The target is the Repressor Rok winged helix domain-containing protein from Priestia.

Target sequence: MTRERTILLKKLEKLNQYEQNVLEEIQEERNALKKRLKDLDYIEGRHFVPSHVTINRTSHKKMEAYYEATQLLKNNPEKVFLAKEITAHVEQETGYKISQFAYFYKKLQEIDPNITRIRRGCYGYKSEKSTW

Starting binder sequence: SEKEELLREKRESVKASKKMLKKIADDESLSKAQKIKEAEKMEEAILEMIQLDMEEYSKESPEDVKEVAKKNAEVWKIVQKDVKEFKKAIKAQ

Computed backbone of the complex, before any changes:
Amino acid sequence: MTRERTILLKKLEKLNQYEQNVLEEIQEERNALKKRLKDLDYIEGRHFVPSHVTINRTSHKKMEAYYEATQLLKNNPEKVFLAKEITAHVEQETGYKISQFAYFYKKLQEIDPNITRIRRGCYGYKSEKSTW
Amino acid sequence: SEKEELLREKRESVKASKKMLKKIADDESLSKAQKIKEAEKMEEAILEMIQLDMEEYSKESPEDVKEVAKKNAEVWKIVQKDVKEFKKAIKAQ
Repeated sequence: MTRERTILLKKLEKLNQYEQNVLEEIQEERNALKKRLKDLDYIEGRHFVPSHVTINRTSHKKMEAYYEATQLLKNNPEKVFLAKEITAHVEQETGYKISQFAYFYKKLQEIDPNITRIRRGCYGYKSEKSTW
Repeated sequence: SEKEELLREKRESVKASKKMLKKIADDESLSKAQKIKEAEKMEEAILEMIQLDMEEYSKESPEDVKEVAKKNAEVWKIVQKDVKEFKKAIKAQ
């Protein structure tokens, strides 16, 4: 492995880490704002709602699921994945159980338009390296 | 057969849609408006997938197209009804 290849791979890894951190920070800020609004509802006389429930864990796992599915496809552009393979991978890596794949796929396309349905039940990442 | 598996997958799609609507309803990080928007997005995604399935099957045989189209119409009607009821329930909260 050349020194240049090693440097480029390390830089790519850092960019992937940065992207995930930014996505997490955005979601944490959104969740903090929602919590603040809920606290204001309680102060304004809306009572008897447990405020310490960790509502944001589901949203965090969902964001991780989108990231893991995107990376699986993006890092293997020469491969064709079955919907069940993507579902299993996401559940294994994040614990998030995909309920409706059509909906999940739509969200993936919004995140990365190169994510493509090749044919029924088959998905891939559109790039110059795609064999499909 | 491949047709039998496709028809089974259509039945499973209705069940999956009901599960996803429950997850959306139970997601306390979403406002009422966001829950409605996500349910509509799910409905749209299912319709798009049905349309793509039909495009693929139109190439295979006219008899398979008719039975698959009938099943897709049934699935679509159920999903539309479930989303409509979901939106009504969320608005009433």

All structures and binding outcomes here are in silico predictions, computed rather than measured.

## Variant 1: Glu9→Arg

Glu9, in the binder's first helix, forms a salt bridge with target Arg120. Mutated to Arg, the variant underperforms the starting design in silico by a wide margin. No reliable binding arrangement emerges, probably because two positive side chains now face each other. The starting design remains the running best.

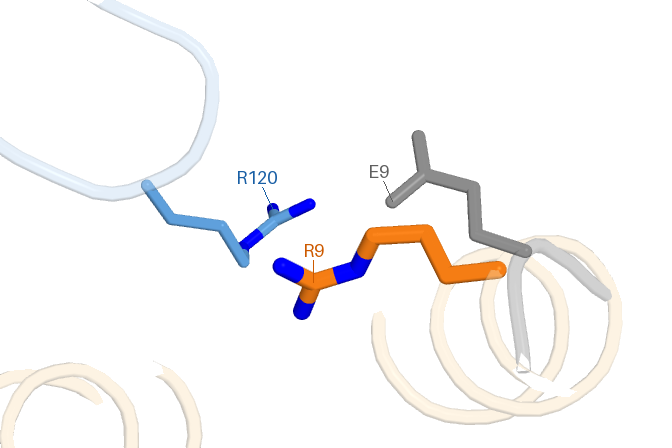
Glu9→Arg overlaid on the earlier pose beside target Arg120, with the old side chain gray, the new one orange and target residues blue. Dashes in these pictures mark polar contacts in a single prediction; a bond that most other predictions lack is treated as absent in the text.

## Variant 2: Glu38→Trp

In the binder's second helix, Glu38 hydrogen-bonds to target Tyr103 and pairs with target Lys107. With Trp here, the variant badly underperforms in silico, and its placement on the target is uncertain. A bulky, neutral ring cannot supply the salt bridge, which may explain the loss.

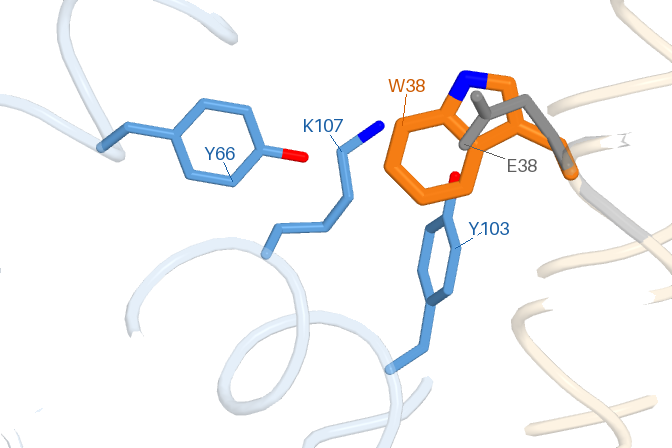
Glu38→Trp overlaid on the earlier pose, with target Tyr66, Tyr103 and Lys107.

## Variant 3: Leu52→Val

Leu52, further along the second helix, rests against target Arg117. The Val variant underperforms in silico and is set aside. Val still reaches Arg117 and binder Lys19 gains contact with target Ser99, but binder Met49 loses Arg117. A shorter, β-branched side chain may support this patch less well.

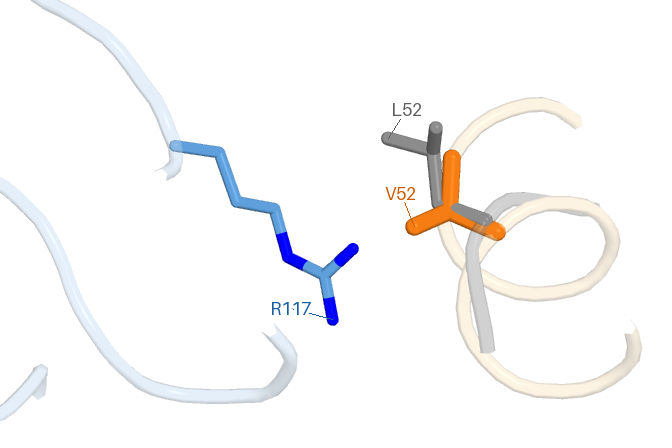
Leu52→Val next to target Arg117.

## Variant 4: Glu44→Gln

Glu44, in the second helix, has no stable contact with the target. Changing it to Gln gives a variant that underperforms severely in silico, with no convincing complex. The contacts do not explain this. Gln keeps the size but removes the charge, so longer-range attraction to nearby target Lys106 may matter.

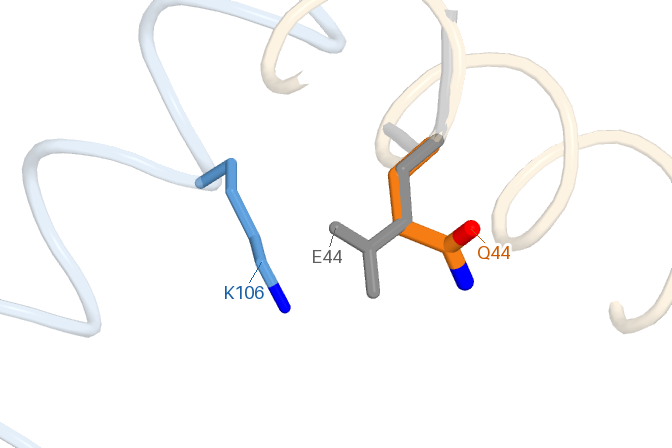
Glu44→Gln overlaid on the earlier pose near target Lys106.

## Variant 5: Glu28→Ser

Glu28 lies in the loop after the binder's first helix, against target Ile55. The Ser variant performs about as well as the running best in silico and is not kept. Ser only grazes target Asn56, suggesting that the Ile55 contact contributes little.

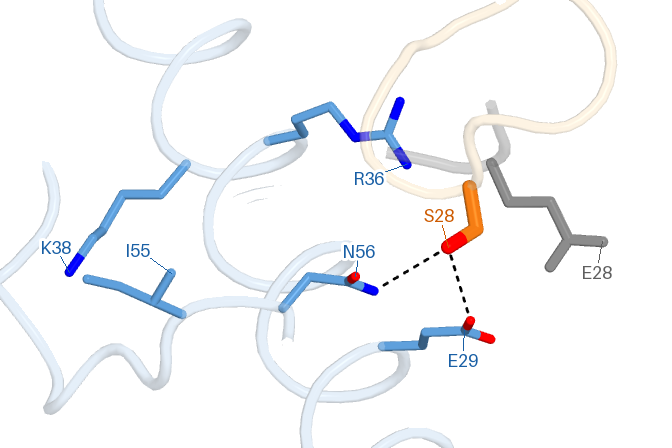
Glu28→Ser with target residues including Ile55 and Asn56.

## Variant 6: Glu38→Leu

This mutation puts Leu in place of the Glu that engages target Tyr103 and Lys107. In silico, the variant underperforms heavily. The binder adopts a different pose, with Leu38 against target Tyr66, Tyr67 and Ile111. Both hydrophobic replacements thus disrupt the original arrangement, suggesting that the carboxylate helps fix it.

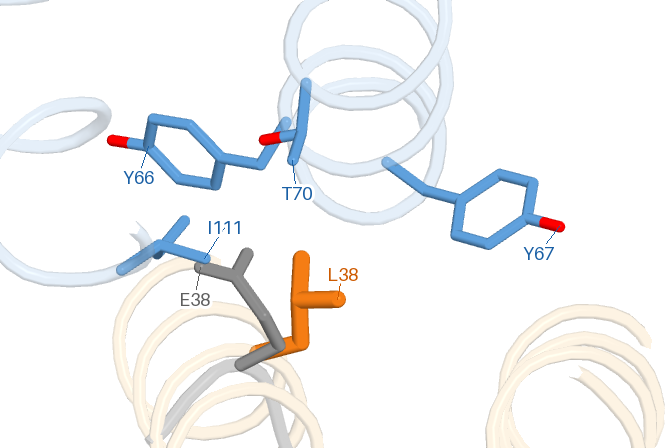
Glu38→Leu with the old binder overlaid on the new pose, near target Tyr66, Tyr67, Thr70 and Ile111.

## Variant 7: Met20→Gln

Met20, in the first helix, nestles against target Ser99, Gln100 and Tyr103. The Gln variant outperforms the starting design in silico and becomes the running best. Gln keeps all three contacts, and binder Lys41 adds one with target Lys106. An amide may suit these polar neighbours better, although no new hydrogen bond appears.

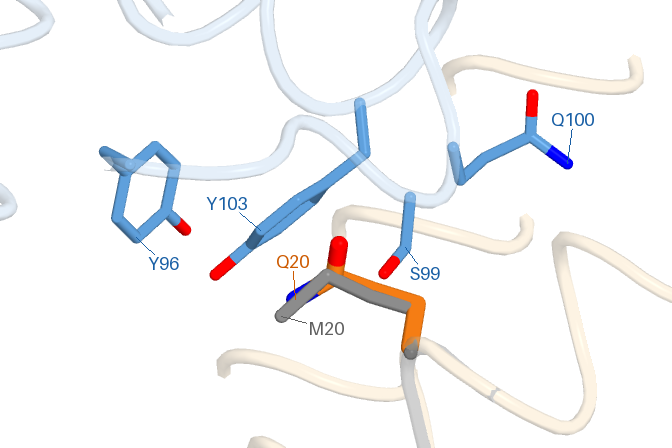
Met20→Gln with target Tyr96, Ser99, Gln100 and Tyr103.

## Variant 8: Met42→Ile

From the second helix, Met42 also touches target Gln100 and Tyr103. With Ile in its place, the variant greatly underperforms the running best in silico and cannot be positioned reliably. Both residues are hydrophobic, so shape is the likely issue: Ile branches near the backbone and lacks Met's flexible reach.

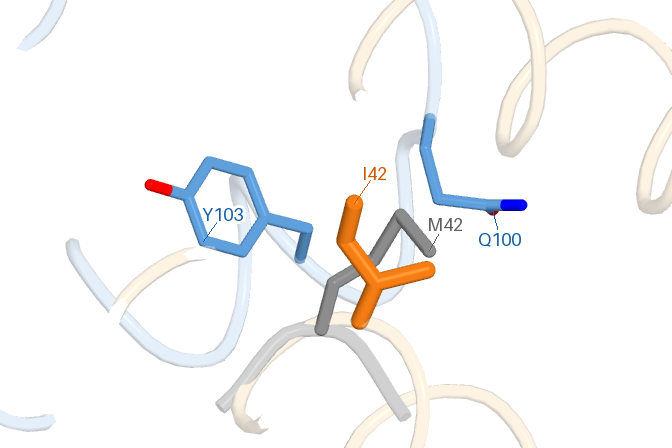
Met42→Ile overlaid on the earlier pose, with target Gln100 and Tyr103.

## Variant 9: Glu2→Thr

Glu2, at the start of the first helix, only brushes target Arg120 in the running best. Substituting Thr makes no real difference in silico, so Glu stays. The pose shifts and Thr's contact is equally faint, consistent with a peripheral position.

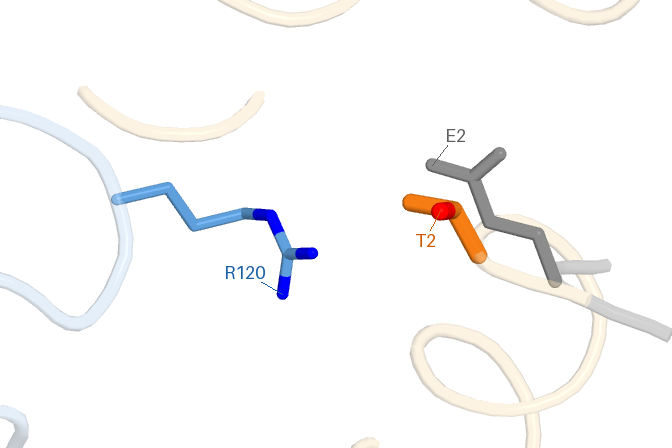
Glu2→Thr near target Arg120, with the old binder overlaid on the new pose.

## Variant 10: Glu44→Met

Glu44, which has no persistent partner on the target, now becomes Met. The variant underperforms sharply in silico and yields no dependable pose. Polar Gln and hydrophobic Met both remove a negative charge, strengthening the inference that charge matters here, whether for attracting the target or stabilizing the binder's own helix.

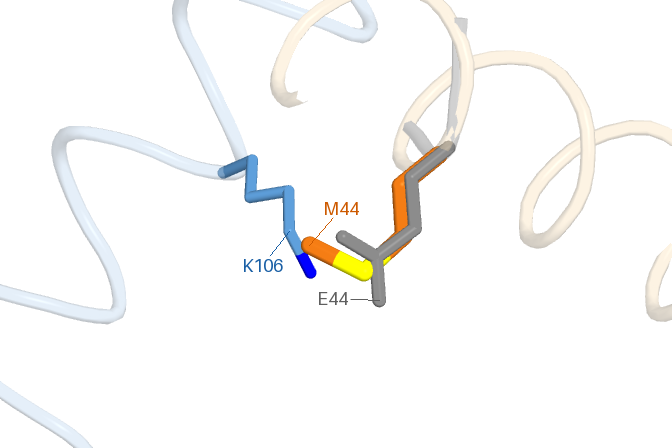
Glu44→Met overlaid on the earlier pose near target Lys106.

## Variant 11: Glu56→Asp

Glu56, in the second helix, forms a salt bridge with target Arg117, lies against Arg119 and Arg120, and hydrogen-bonds to the Arg120 backbone. Shortened to Asp, it gives a variant that outperforms the running best in silico, and the mutation joins Gln20.

Asp keeps the salt bridge and hydrogen bond, with less packing. Binder Leu52 gains a backbone hydrogen bond to target Arg117, and binder Lys23 touches and hydrogen-bonds to target Tyr96, while binder Glu9 loses its bridge to Arg120. The shorter acid may let the helix settle closer to the target's strand.

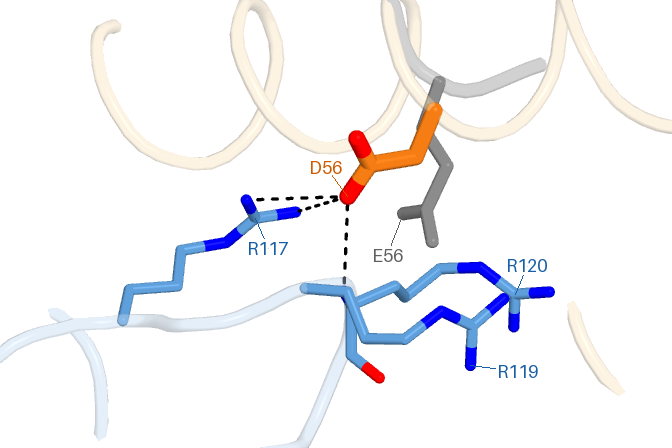
Glu56→Asp with target Arg117, Arg119 and Arg120, the old binder overlaid on the new pose.

## Variant 12: Ser29→Asp

Ser29, in the binder's loop, makes only glancing contact with target Ser59. In silico the Asp variant outperforms the running best and takes its place, carrying Gln20 and Asp56 with it. Asp's contact is just as slight, while binder Lys23 trades target Tyr96 for packing against Ser99. These contacts offer no clear explanation, though added negative charge may complement the basic target.

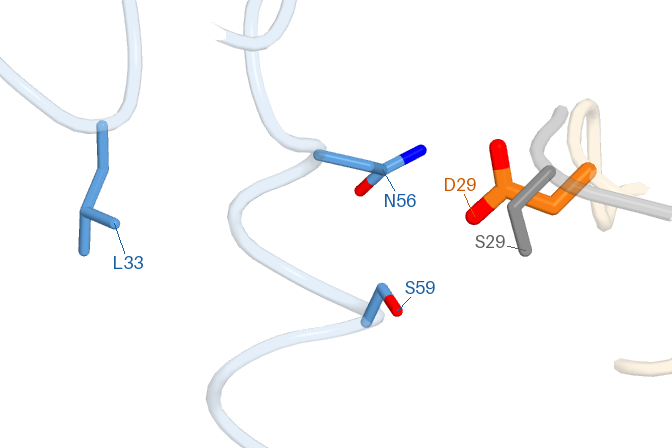
Ser29→Asp with target Leu33, Asn56 and Ser59.

## Variant 13: Ser17→Glu

Ser17, in the first helix, hydrogen-bonds to target Gln100. The Glu variant is on a par with the running best in silico and is not adopted. Glu hardly reaches Gln100, and binder Met42 loses contact with it too. Either the hydrogen bond is dispensable or the extra charge compensates.

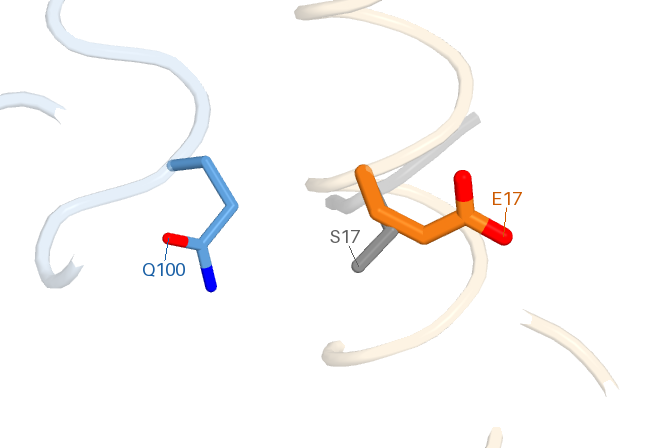
Ser17→Glu beside target Gln100.

## Variant 14: Ala16→Arg

Neighbouring Ala16 lightly touches target Ser99 and Gln100. Replacing it with Arg makes the variant underperform in silico. Arg leans on Ser99, binder Lys23 moves from Ser99 to target Tyr96, and binder Glu44 meets target Lys106. Binder Met42 and Met49 lose target Gln100 and Tyr105, respectively, so the long, positive side chain may unsettle the central packing.

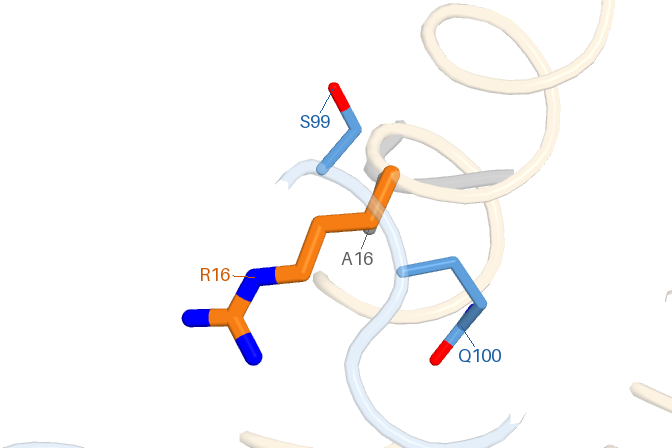
Ala16→Arg with target Ser99 and Gln100.

## Variant 15: Ala45→Lys

Ala45, in the second helix, sits against target Ala102 and Lys106. The Lys variant underperforms drastically in silico, leaving no credible complex. Lys probably crowds a close helix-to-helix contact while bringing positive charge next to Lys106.

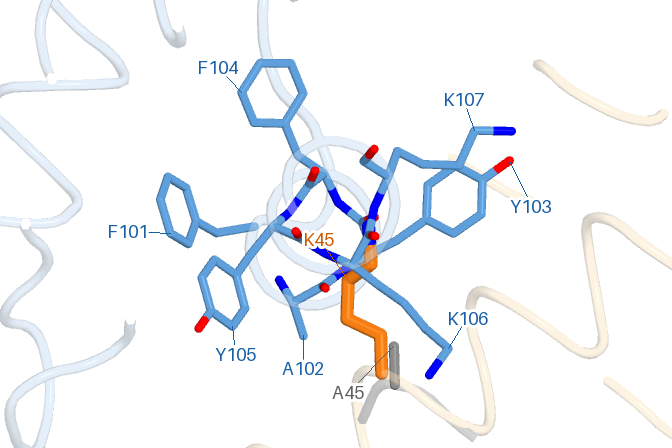
Ala45→Lys overlaid on the earlier pose, with target residues including Ala102, Tyr103 and Lys106.

## Variant 16: Glu28→Asp

In the running best, loop residue Glu28 no longer has a consistent target contact. With Asp, performance in silico is essentially unchanged, and Glu is retained. Asp finds no partner either, though binder Lys23 switches from target Ser99 to Tyr96. Like the Ser variant, this points to a tolerant position.

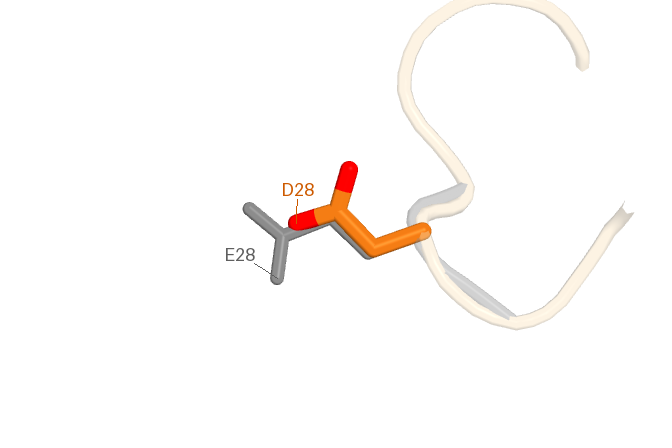
Glu28→Asp with the old binder overlaid on the new pose and no target residue close enough to draw.

## Variant 17: Ala45→Gly

This mutation removes the methyl group with which Ala45 meets target Ala102 and Lys106. The result underperforms the running best in silico by a large margin, with no well-defined pose. Gly likely leaves a gap and weakens the helix. Taken with the Lys variant, this suggests a space closely matched to Ala.

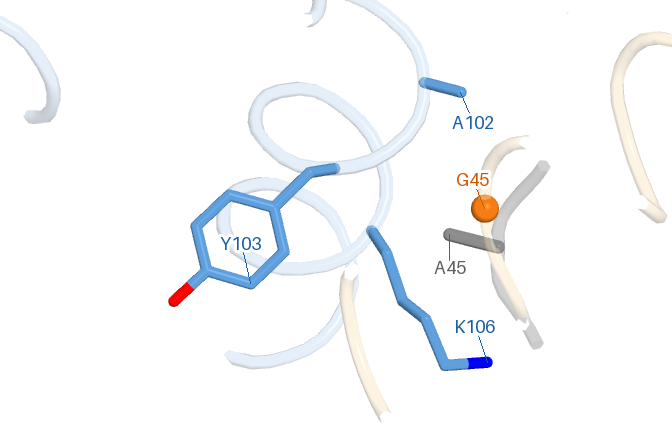
Ala45→Gly overlaid on the earlier pose, with target Ala102, Tyr103 and Lys106.

## Variant 18: Ile24→Glu

Ile24, late in the first helix, just skims target Tyr103. The Glu variant strongly underperforms in silico, and its binding arrangement is unresolved. So faint a contact cannot readily explain this. Ile24 may help hold the binder's helices together, a role poorly suited to a charged residue.

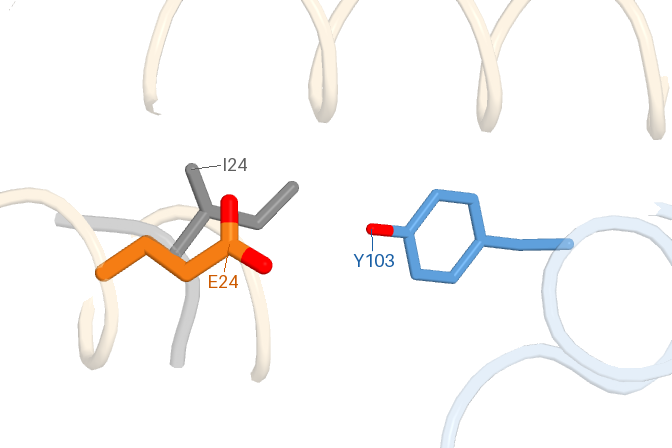
Ile24→Glu overlaid on the earlier pose near target Tyr103.

## Variant 19: Tyr57→His

Tyr57, in the second helix, both hydrogen-bonds to and lies against target Arg120. With His, the variant falls far behind, underperforming the running best in silico. His keeps the hydrogen bond but loses the packing. Binder Asp53 moves its salt bridge from target Arg117 to Arg120, binder Met49 shifts from target Tyr105 to Arg117, and binder Glu44 pairs with target Lys106. Tyr's larger ring probably helps organize the arginine patch.

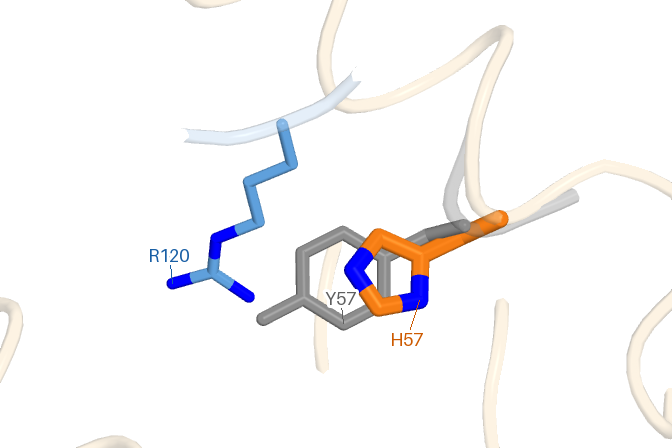
Tyr57→His beside target Arg120.

## What the target asks of a binder

The best design overall is variant 12, carrying Met20→Gln/Ser29→Asp/Glu56→Asp. It far outperforms the starting design in silico, and its interface is predicted with confidence.

Final binder sequence: SEKEELLREKRESVKASKKQLKKIADDEDLSKAQKIKEAEKMEEAILEMIQLDMEDYSKESPEDVKEVAKKNAEVWKIVQKDVKEFKKAIKAQ

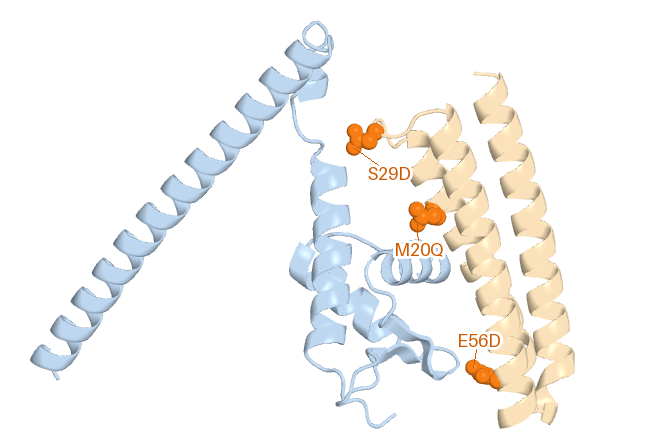
The final complex, with the target pale blue, the binder pale orange and side chains that differ from the start as orange spheres.

The predictions favor acidic side chains facing the target's basic ones. Binder Glu38 pairs with target Lys107, Glu48 with Lys106, and Asp27 with Lys62. Binder Asp53 and Asp56 meet target Arg117, with the shorter acid preferred at 56. Glu44 and Asp29 are also favored, despite little direct contact.

At the centre, the predictions favor a close fit of shapes. Binder Gln20 and flexible Met42 cover target Gln100 and Tyr103, with binder Lys23 alongside on target Lys97 and Ser99. Small Ala45 meets target Ala102 and Lys106, while binder Met49 covers Ala102 and Tyr105. Further along, binder Leu52 and aromatic Tyr57 lie against target Arg117 and Arg120, respectively.

Binder positions 2, 17 and 28 tolerate the mutations tried. For predicted binding, the changes to avoid are positive residues at 9, 16 or 45, loss of the acid at 38 or 44, β-branched replacements at 42 or 52, Gly at 45, an acid at 24 and a smaller ring at 57.